**Client:** My target is a Clostridia enzyme, the [ribosomal protein bS18]-alanine N-acetyltransferase, and my starting design is a 63-residue minibinder. Where do they meet?

Target: MNVQIRIMNENDAVEVAKISILSFSSPWSTESYIQEIKNPVALYLVAVINNNIVGFIGTWNVLDESHITNVAVHPDFRKQKIGSLLLENLINTCEKQHNTSSFDLEVRANNIPAQKLYSKFGFKNNGIRKGYYTDNKEDAILMCR

Starting design: SKQEALMELFLAILKEITENVSKLDESYFKEARRQMLEVAEEEDAELYFSLAKRWYEWKKARQ

The predicted pose of the binder on its target:
């Protein structure tokens, strides 16, 4: 099965928002994703299979720092290394095109699969924010590469 | 242009936040918002101000 990774455009926002609803307790709206890709420091990539968006990743690049904002894969397409492809492509693009020297993110303390994915790409635990997620007061693990 | 001016101001504010997050207070952000409103339409200025505040909260969380 061939996965294409490409830059997100405005026409992708509806499908991206649907994946966000399936993945997050406080999902961003379609309009929020449209505004995000107009943001000059934002870089968003989508994963496409058979003309369907099956995942996405986003970041903000400021100076030589990159802060990963969202990562999600449609539930029906998990366990196919799509998250790894998205993250790998994002890191390469940021390092080559934006001279990025560091990456950081927040992840739910109980989201072990995502933490393992980030660790595979060299992210390390860089702190904890207690009660960070407002829906259930879950702690955030701060990770940095 | 208005878009270019807003963009240059936004990037300058993000740089200031990145370098000096612990030194910024509400008076800084009041002035930043005022400056954005001077160079752009209200809708665009409010959007970019909210984006700058999001970056600030993110950087502040890592303190």
């Amino acid at each position: 099965m061939n996965v294409q990774i490409r830059i997100m455009n405005e026409n992708d926002a509806v499908e991206v928002a649907k994946i966000s609803i399936l993945s997050f307790s406080s999902p961003w709206s379609t309009e929020s994703y449209i505004q995000e890709i107009k943001n000059p420091v934002a870089l968003y990539l989508v994963a496409v299979i058979n003309n369907n968006i099956v995942g996405f990743i986003g970041t903000w690049n400021v100076l030589d720092e990159s802060h990963i904002t969202n990562v999600a894969v449609h539930p029906d397409f998990r366990k196919q290394k799509i998250g790894s492809l998205l993250l790998e492509n994002l890191i390469n693009t940021c390092e080559k095109q934006h001279n990025t020297s560091s990456f950081d993110l927040e992840v739910r303390a109980n989201n072990i699969p995502a933490q393992k994915l980030y660790s595979k790409f060299g992210f390390k635990n860089n702190g904890i924010r207690k009660g960070y997620y407002t829906d259930n007061k879950e702690d955030a693990i701060l990770m940095c590469r | 242009s208005k878009q270019e001016a807003l963009m240059e101001l936004f990037l300058a504010i993000l740089k200031e936040i990145t370098e000096n997050v612990s030194k910024l207070d509400e008076s800084y952000f009041k002035e930043a918002r005022r400056q954005m409103l001077e160079v752009a339409e209200e809708e665009d200025a409010e959007l970019y101000f909210s984006l700058a505040k999001r970056w600030y909260e993110w950087k502040k969380a890592r303190q």

**Consultant:** The binder's first and third helices lie against target strands carrying Trp60, Val62 and His67, the loop around Pro40, and nearby acidic residues. All the structures and outcomes we discuss are computed predictions, and none is a measurement.

**Client:** With the start as the working design, what does leucine 14 to valine do?

**Consultant:** Leu14, in the binder's first helix, rests on target Val41 and Val62. Predicted binding is much weaker with valine. It reaches only Val62, so it is probably too short to cover this hydrophobic patch.

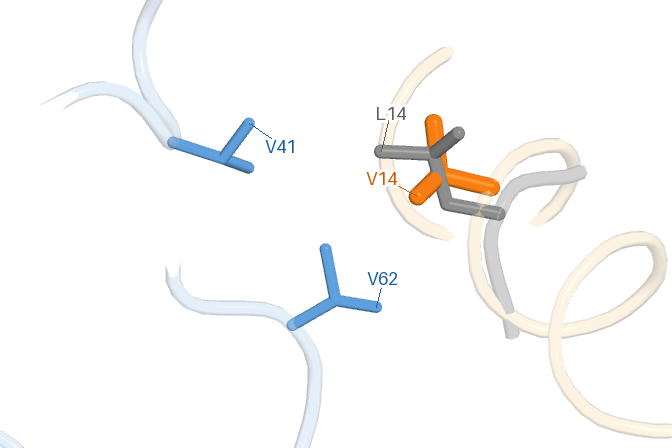
Leucine 14 to valine beside target Val41 and Val62, with the old side chain gray, the new one orange and target residues blue. Throughout, dashed lines are the polar contacts of just the one model drawn; some don't hold up in repeat predictions, and the text doesn't count them.

**Client:** And lysine 59 to tyrosine?

**Consultant:** Lys59, in the binder's third helix, forms a salt bridge with target Glu65. This mutant is far inferior by the score. Tyrosine only grazes Glu65, and binder Trp58 loses contact with target Thr69. Giving up the charge pair is the likely cost.

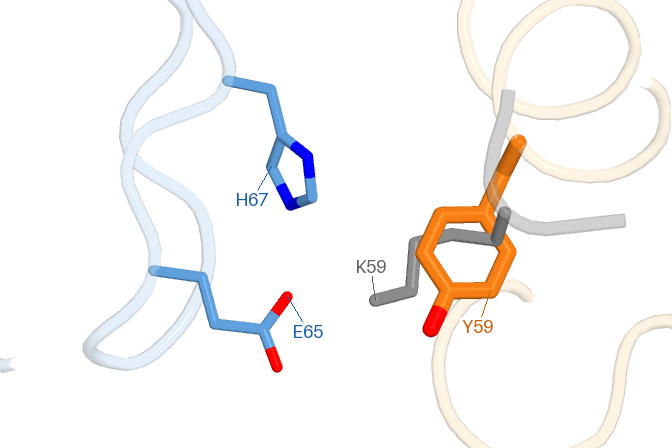
Lysine 59 to tyrosine, with target Glu65 and His67.

**Client:** What about alanine 61 to leucine?

**Consultant:** Ala61, near the binder's end, makes a backbone hydrogen bond to target Arg129. Predicted binding is improved, and Leu61 enters the working design. It keeps that bond and adds packing against target Glu106, Arg129, Tyr132 and Leu142, apparently covering surface that alanine cannot reach. Binder Lys59 also gains a salt bridge to target Asp104.

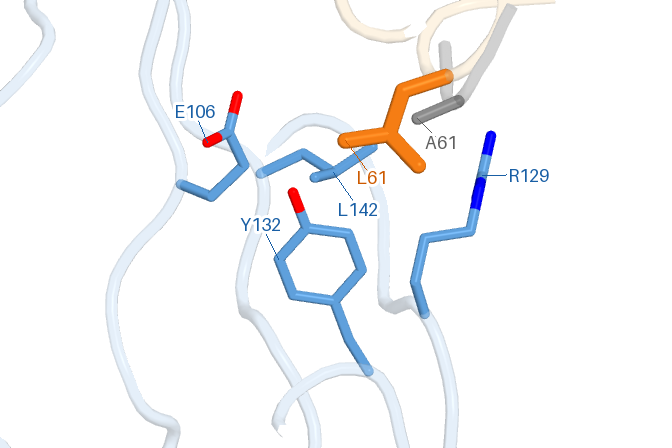
Alanine 61 to leucine among target Glu106, Arg129, Tyr132 and Leu142.

**Client:** How does methionine 7 to isoleucine fare?

**Consultant:** Met7, in the binder's first helix, sits against target Pro40. Predicted binding is stronger, so Ile7 is kept. It touches the same proline, leaving the gain unexplained by contacts, though a less flexible side chain may settle more readily on that rigid ring.

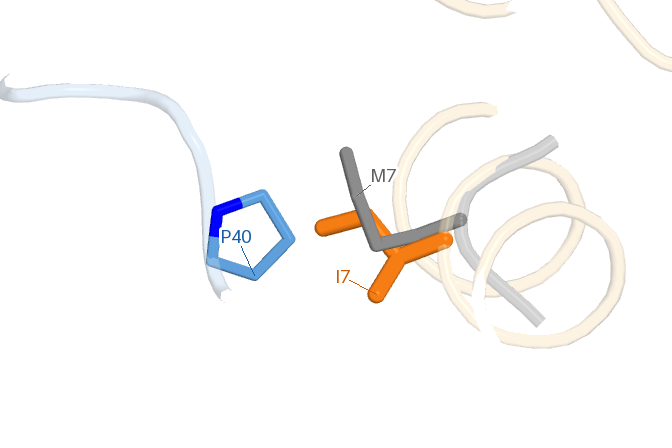
Methionine 7 to isoleucine next to target Pro40.

**Client:** What happens with tryptophan 58 to methionine?

**Consultant:** From the third helix, binder Trp58 spans target Trp60, His67 and Thr69. The replacement leaves predicted binding greatly reduced. Of those partners methionine retains only His67, suggesting that a thin chain cannot stand in for the broad ring.

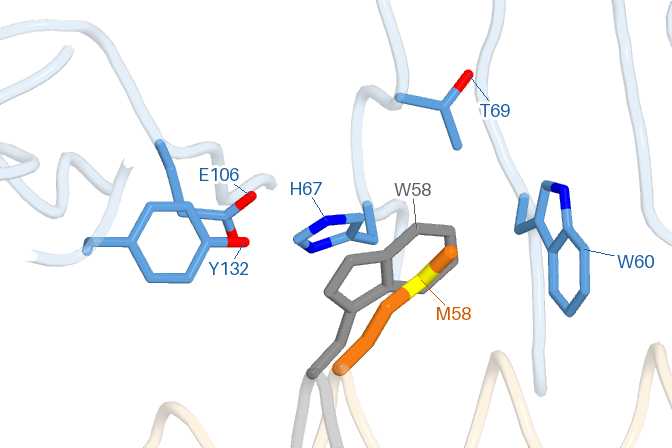
Tryptophan 58 to methionine, with target Trp60, His67 and Thr69.

**Client:** And glutamate 4 to leucine?

**Consultant:** Glu4, early in the binder's first helix, has no lasting contact with the target. Predicted binding is essentially unchanged. Leucine finds no partner either, which is presumably why it matters so little, and Glu4 stays.

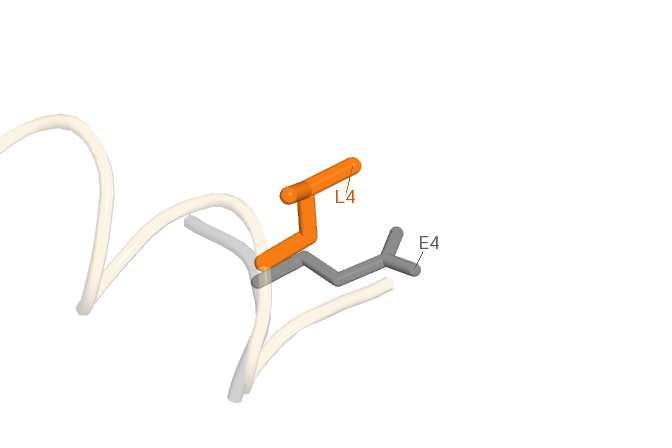
Glutamate 4 to leucine, with no target residue near enough to draw.

**Client:** What does tryptophan 58 to arginine do?

**Consultant:** Binder Trp58 still lies across target Trp60, His67 and Thr69. With arginine, predicted binding is far weaker. It touches target His67, forms salt bridges with Asp104 and Glu106, and hydrogen bonds to the Ile68 backbone. However, it leaves Trp60 and Thr69, and binder Lys59 loses its bridge to Asp104. The new polar contacts seem a poor trade for aromatic packing.

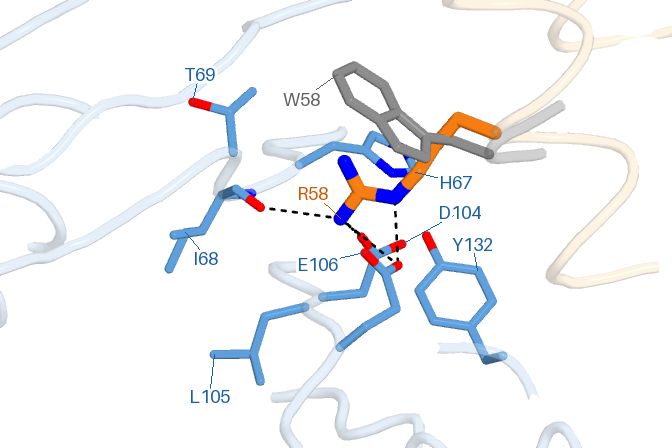
Tryptophan 58 to arginine, with target His67, Ile68, Asp104 and Glu106.

**Client:** How about leucine 61 to isoleucine?

**Consultant:** In the working design, Leu61 meets target Glu106, Arg129 and Tyr132. The two designs are about level by the score, so leucine remains. Isoleucine covers those residues plus Leu142, with a backbone hydrogen bond to Arg129. This surface appears to accept either branching pattern.

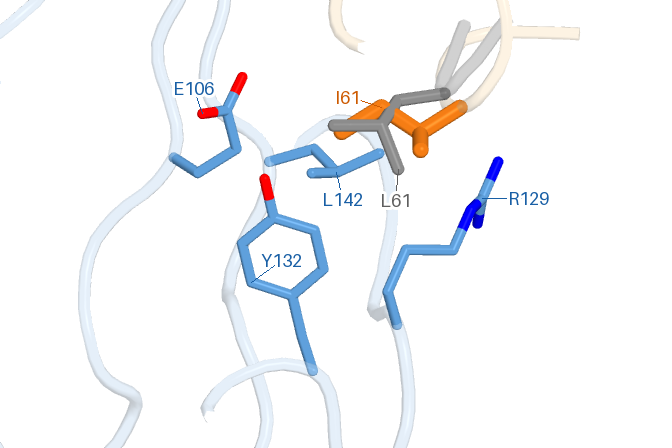
Leucine 61 to isoleucine among target Glu106, Arg129, Tyr132 and Leu142.

**Client:** What if threonine 18 to isoleucine comes with tryptophan 55 to methionine?

**Consultant:** Binder Thr18, in the first helix, touches target Leu63 and Glu65, while binder Trp55, in the third, covers target Trp60, Val62 and His67. Predicted binding is sharply reduced. The binder docks differently, with Ile18 on target Trp60 and His67, and Met55 on target Asn39, Val41 and Trp60. Losing the large ring may unseat it, but the two effects cannot be separated.

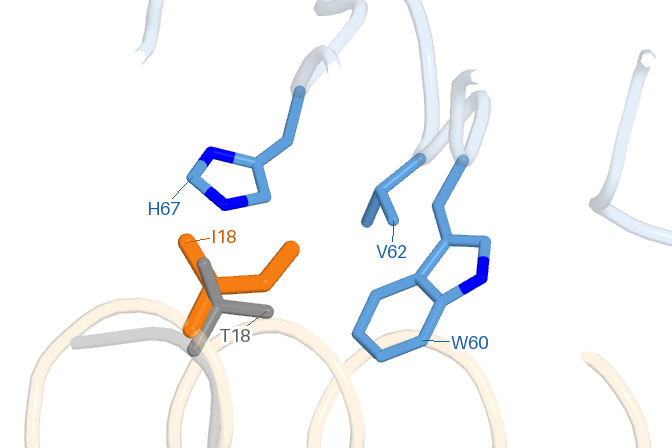
Threonine 18 to isoleucine near target Trp60, Val62 and His67, with the old binder laid onto the new pose.

**Client:** And threonine 18 to phenylalanine?

**Consultant:** Binder Thr18 again starts against target Leu63 and Glu65. By the score, this mutant is far inferior. Phenylalanine keeps both partners, but neighbouring binder Glu19 comes off Leu63. The ring may be too bulky for this spot.

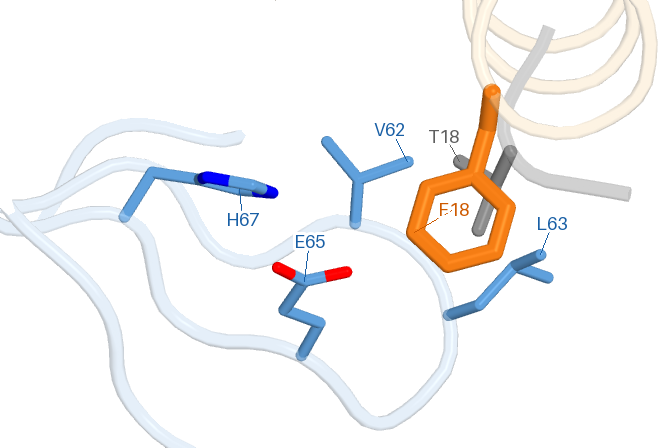
Threonine 18 to phenylalanine, with target Leu63 and Glu65.

**Client:** What about leucine 51 to tryptophan with arginine 54 to glutamine?

**Consultant:** Both sit in the binder's third helix and touch target Trp60, and Arg54 also forms a salt bridge with target Glu36. Predicted binding is stronger, and the working design takes both. Trp51 contacts target Asn39 as well as Trp60, while Gln54 stays on Trp60 without the bridge. Binder Trp58 gains a hydrogen bond to target His67. The added contacts may outweigh the lost charge pair, though neither replacement can be credited alone.

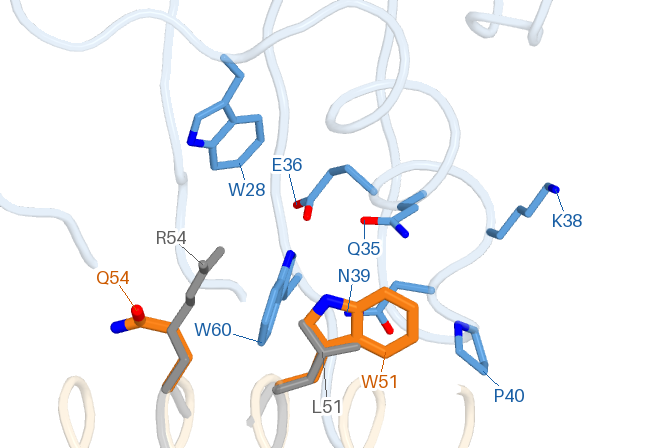
Leucine 51 to tryptophan and arginine 54 to glutamine, with target Glu36, Asn39 and Trp60.

**Client:** How does tryptophan 55 to glutamate fare with leucine 61 to threonine?

**Consultant:** Binder Trp55 lies on target Trp60, Val62 and His67, and binder Leu61 on target Glu106, Arg129, Tyr132 and Leu142. Predicted binding is much weaker for this pair. The binder shifts, and Glu55 hydrogen bonds to Trp60 but sits near target Glu36, another negative charge. Thr61 merely brushes target Ser26 and Thr134. Lost packing and repulsion could both contribute.

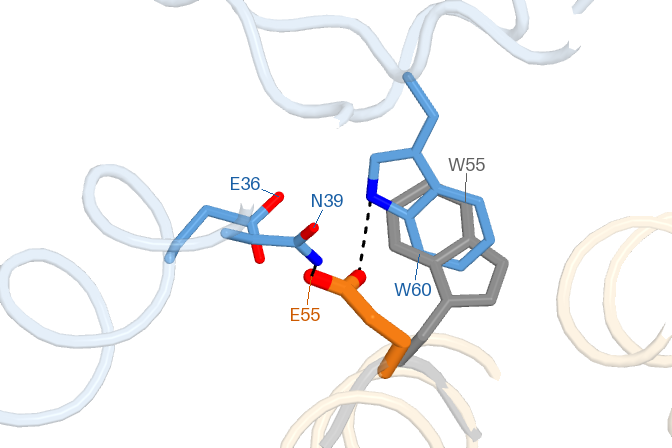
Tryptophan 55 to glutamate near target Glu36, Asn39 and Trp60, with the old binder laid onto the new pose.

**Client:** And leucine 61 to valine?

**Consultant:** Binder Leu61 has those same partners, plus its backbone hydrogen bond to target Arg129. Valine leaves predicted binding about unchanged and is not adopted. It preserves the bond and the packing on target Arg129 and Tyr132, which may be enough here. Binder Gln63 adds its own backbone bond to Arg129.

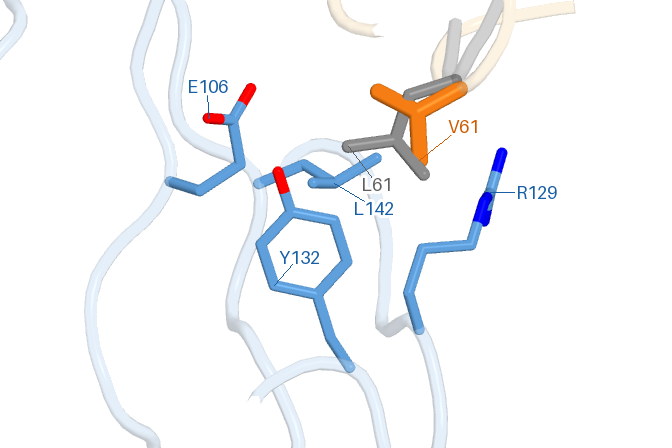
Leucine 61 to valine among target Glu106, Arg129, Tyr132 and Leu142.

**Client:** What does tryptophan 51 to arginine do?

**Consultant:** Binder Trp51 leans on target Asn39 and Trp60. The mutant is roughly equal by the score, and tryptophan stays. Arginine reaches both residues and hydrogen bonds to the backbone of target Gln35, so reach may matter more here than an aromatic ring.

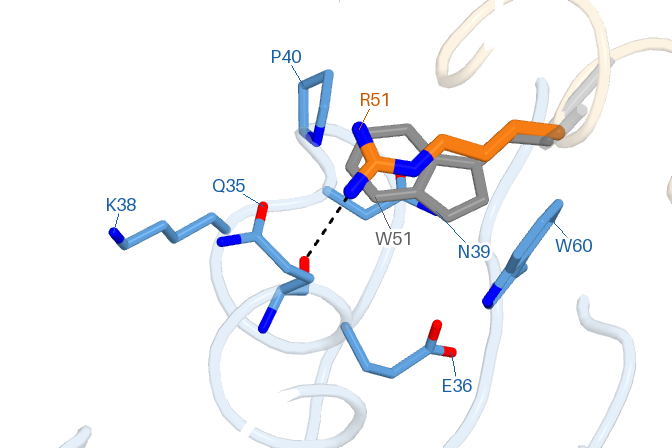
Tryptophan 51 to arginine, with target Gln35, Asn39 and Trp60.

**Client:** How about leucine 14 to tyrosine with lysine 15 to arginine?

**Consultant:** Binder Leu14 contacts target Val41 and Val62, and its neighbour Lys15 contacts target Leu63. Together the replacements greatly reduce predicted binding. Both positions keep their partners and Tyr14 adds target Trp60, but binder Phe10 loses Val41. Crowding is plausible, although this pair alone cannot show which replacement is responsible.

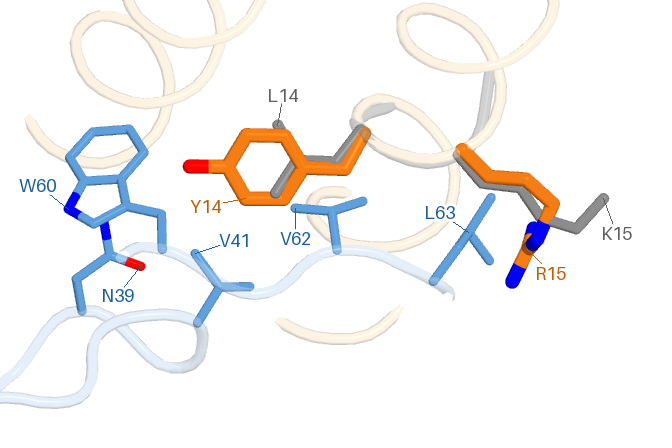
Leucine 14 to tyrosine and lysine 15 to arginine, with target Val41, Trp60, Val62 and Leu63.

**Client:** And leucine 14 to tyrosine by itself?

**Consultant:** Binder Leu14 starts on the same target valines. Predicted binding is again far weaker, so tyrosine suffices for the loss. Once more it reaches target Trp60 while binder Phe10 leaves target Val41. Taken with the valine mutant, this suggests a space sized for leucine.

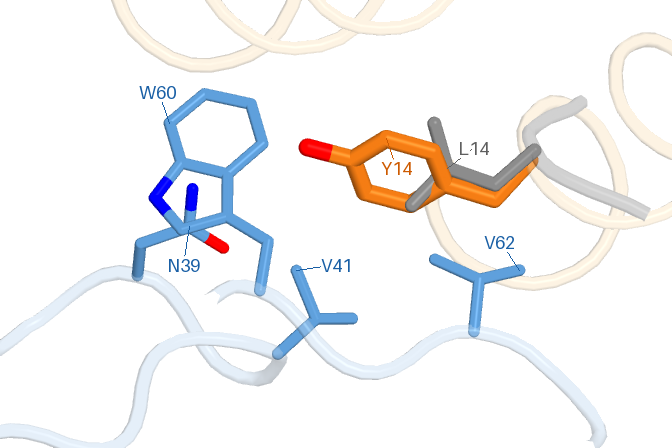
Leucine 14 to tyrosine, with target Val41, Trp60 and Val62.

**Client:** What happens with leucine 47 to histidine and tryptophan 55 to phenylalanine?

**Consultant:** In the binder's third helix, Leu47 touches target Gln35, and Trp55 covers target Trp60, Val62 and His67. This mutant is inferior by the score. Both new residues retain those partners, and His47 adds a hydrogen bond to Gln35. Yet binder Trp58 loses its hydrogen bond to His67, and binder Lys59 its bridge to target Asp104. The smaller ring may seat the helix less well, but histidine could also be responsible.

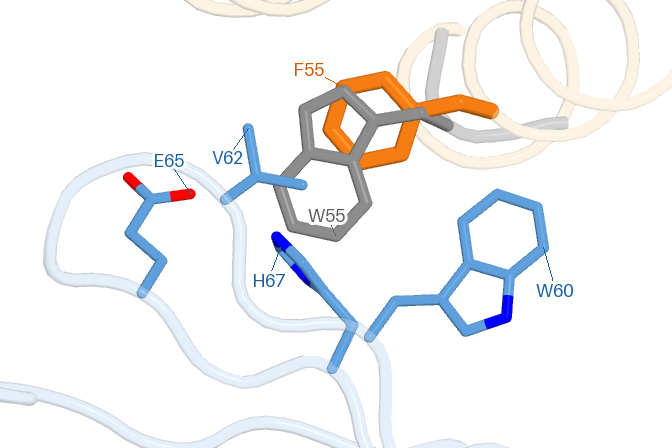
Tryptophan 55 to phenylalanine, with target Trp60, Val62 and His67.

**Client:** And threonine 18 to phenylalanine with tryptophan 51 to tyrosine?

**Consultant:** Binder Thr18 now touches target Leu63, and binder Trp51 touches target Asn39 and Trp60. Predicted binding is heavily reduced. Tyr51 keeps its partners and hydrogen bonds to the backbone of target Gln35. Phe18 adds target Glu65, while binder Lys15 loses Leu63. Phenylalanine is the likelier cause, since it also does badly alone.

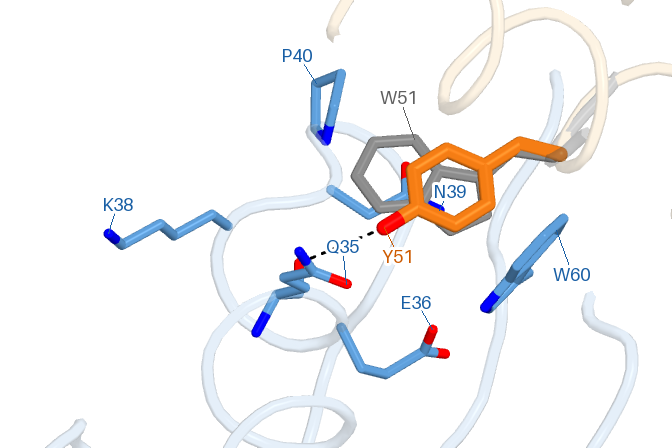
Tryptophan 51 to tyrosine, with target Gln35, Asn39 and Trp60.

**Client:** Which design comes out best overall?

**Consultant:** The one combining methionine 7 to isoleucine, leucine 51 to tryptophan, arginine 54 to glutamine and alanine 61 to leucine. Its predicted binding is far stronger than the start's, and its interface is modelled with confidence.

Final design: SKQEALIELFLAILKEITENVSKLDESYFKEARRQMLEVAEEEDAELYFSWAKQWYEWKKLRQ

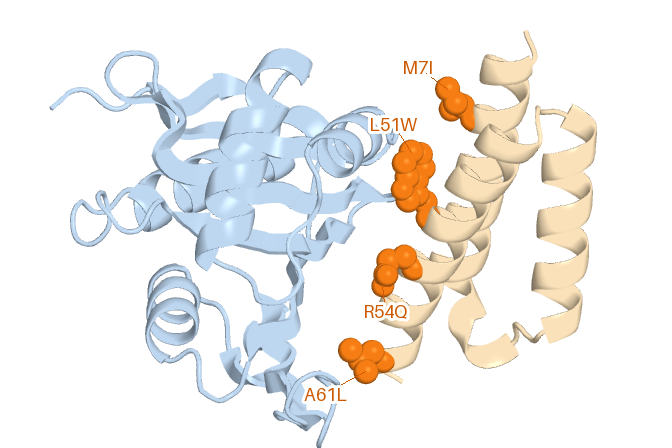
The whole final complex, with the target pale blue, the binder pale orange and side chains that differ from the start as orange spheres.

**Client:** So what does this target want from a binder?

**Consultant:** The predictions favor tryptophans at binder positions 55 and 58, over target Trp60 and His67. In the first helix they favor isoleucine at 7 against target Pro40, leucine at 14 on target Val41 and Val62, and the small threonine at 18 beside target Leu63.

Position 61 does well with leucine, isoleucine or valine against target Arg129 and Tyr132. With glutamine at 54, position 51 accepts tryptophan or arginine reaching target Asn39 and Trp60. Binder Lys59 and Arg62 supply positive charge for the target's acidic Glu65, Asp104 and Glu106, although Arg62 is never varied.

The predictions argue against shrinking or enlarging Leu14, putting a bulky ring at 18, trading Lys59 for tyrosine, or giving up the tryptophans at 55 and 58, even when a replacement offers new salt bridges.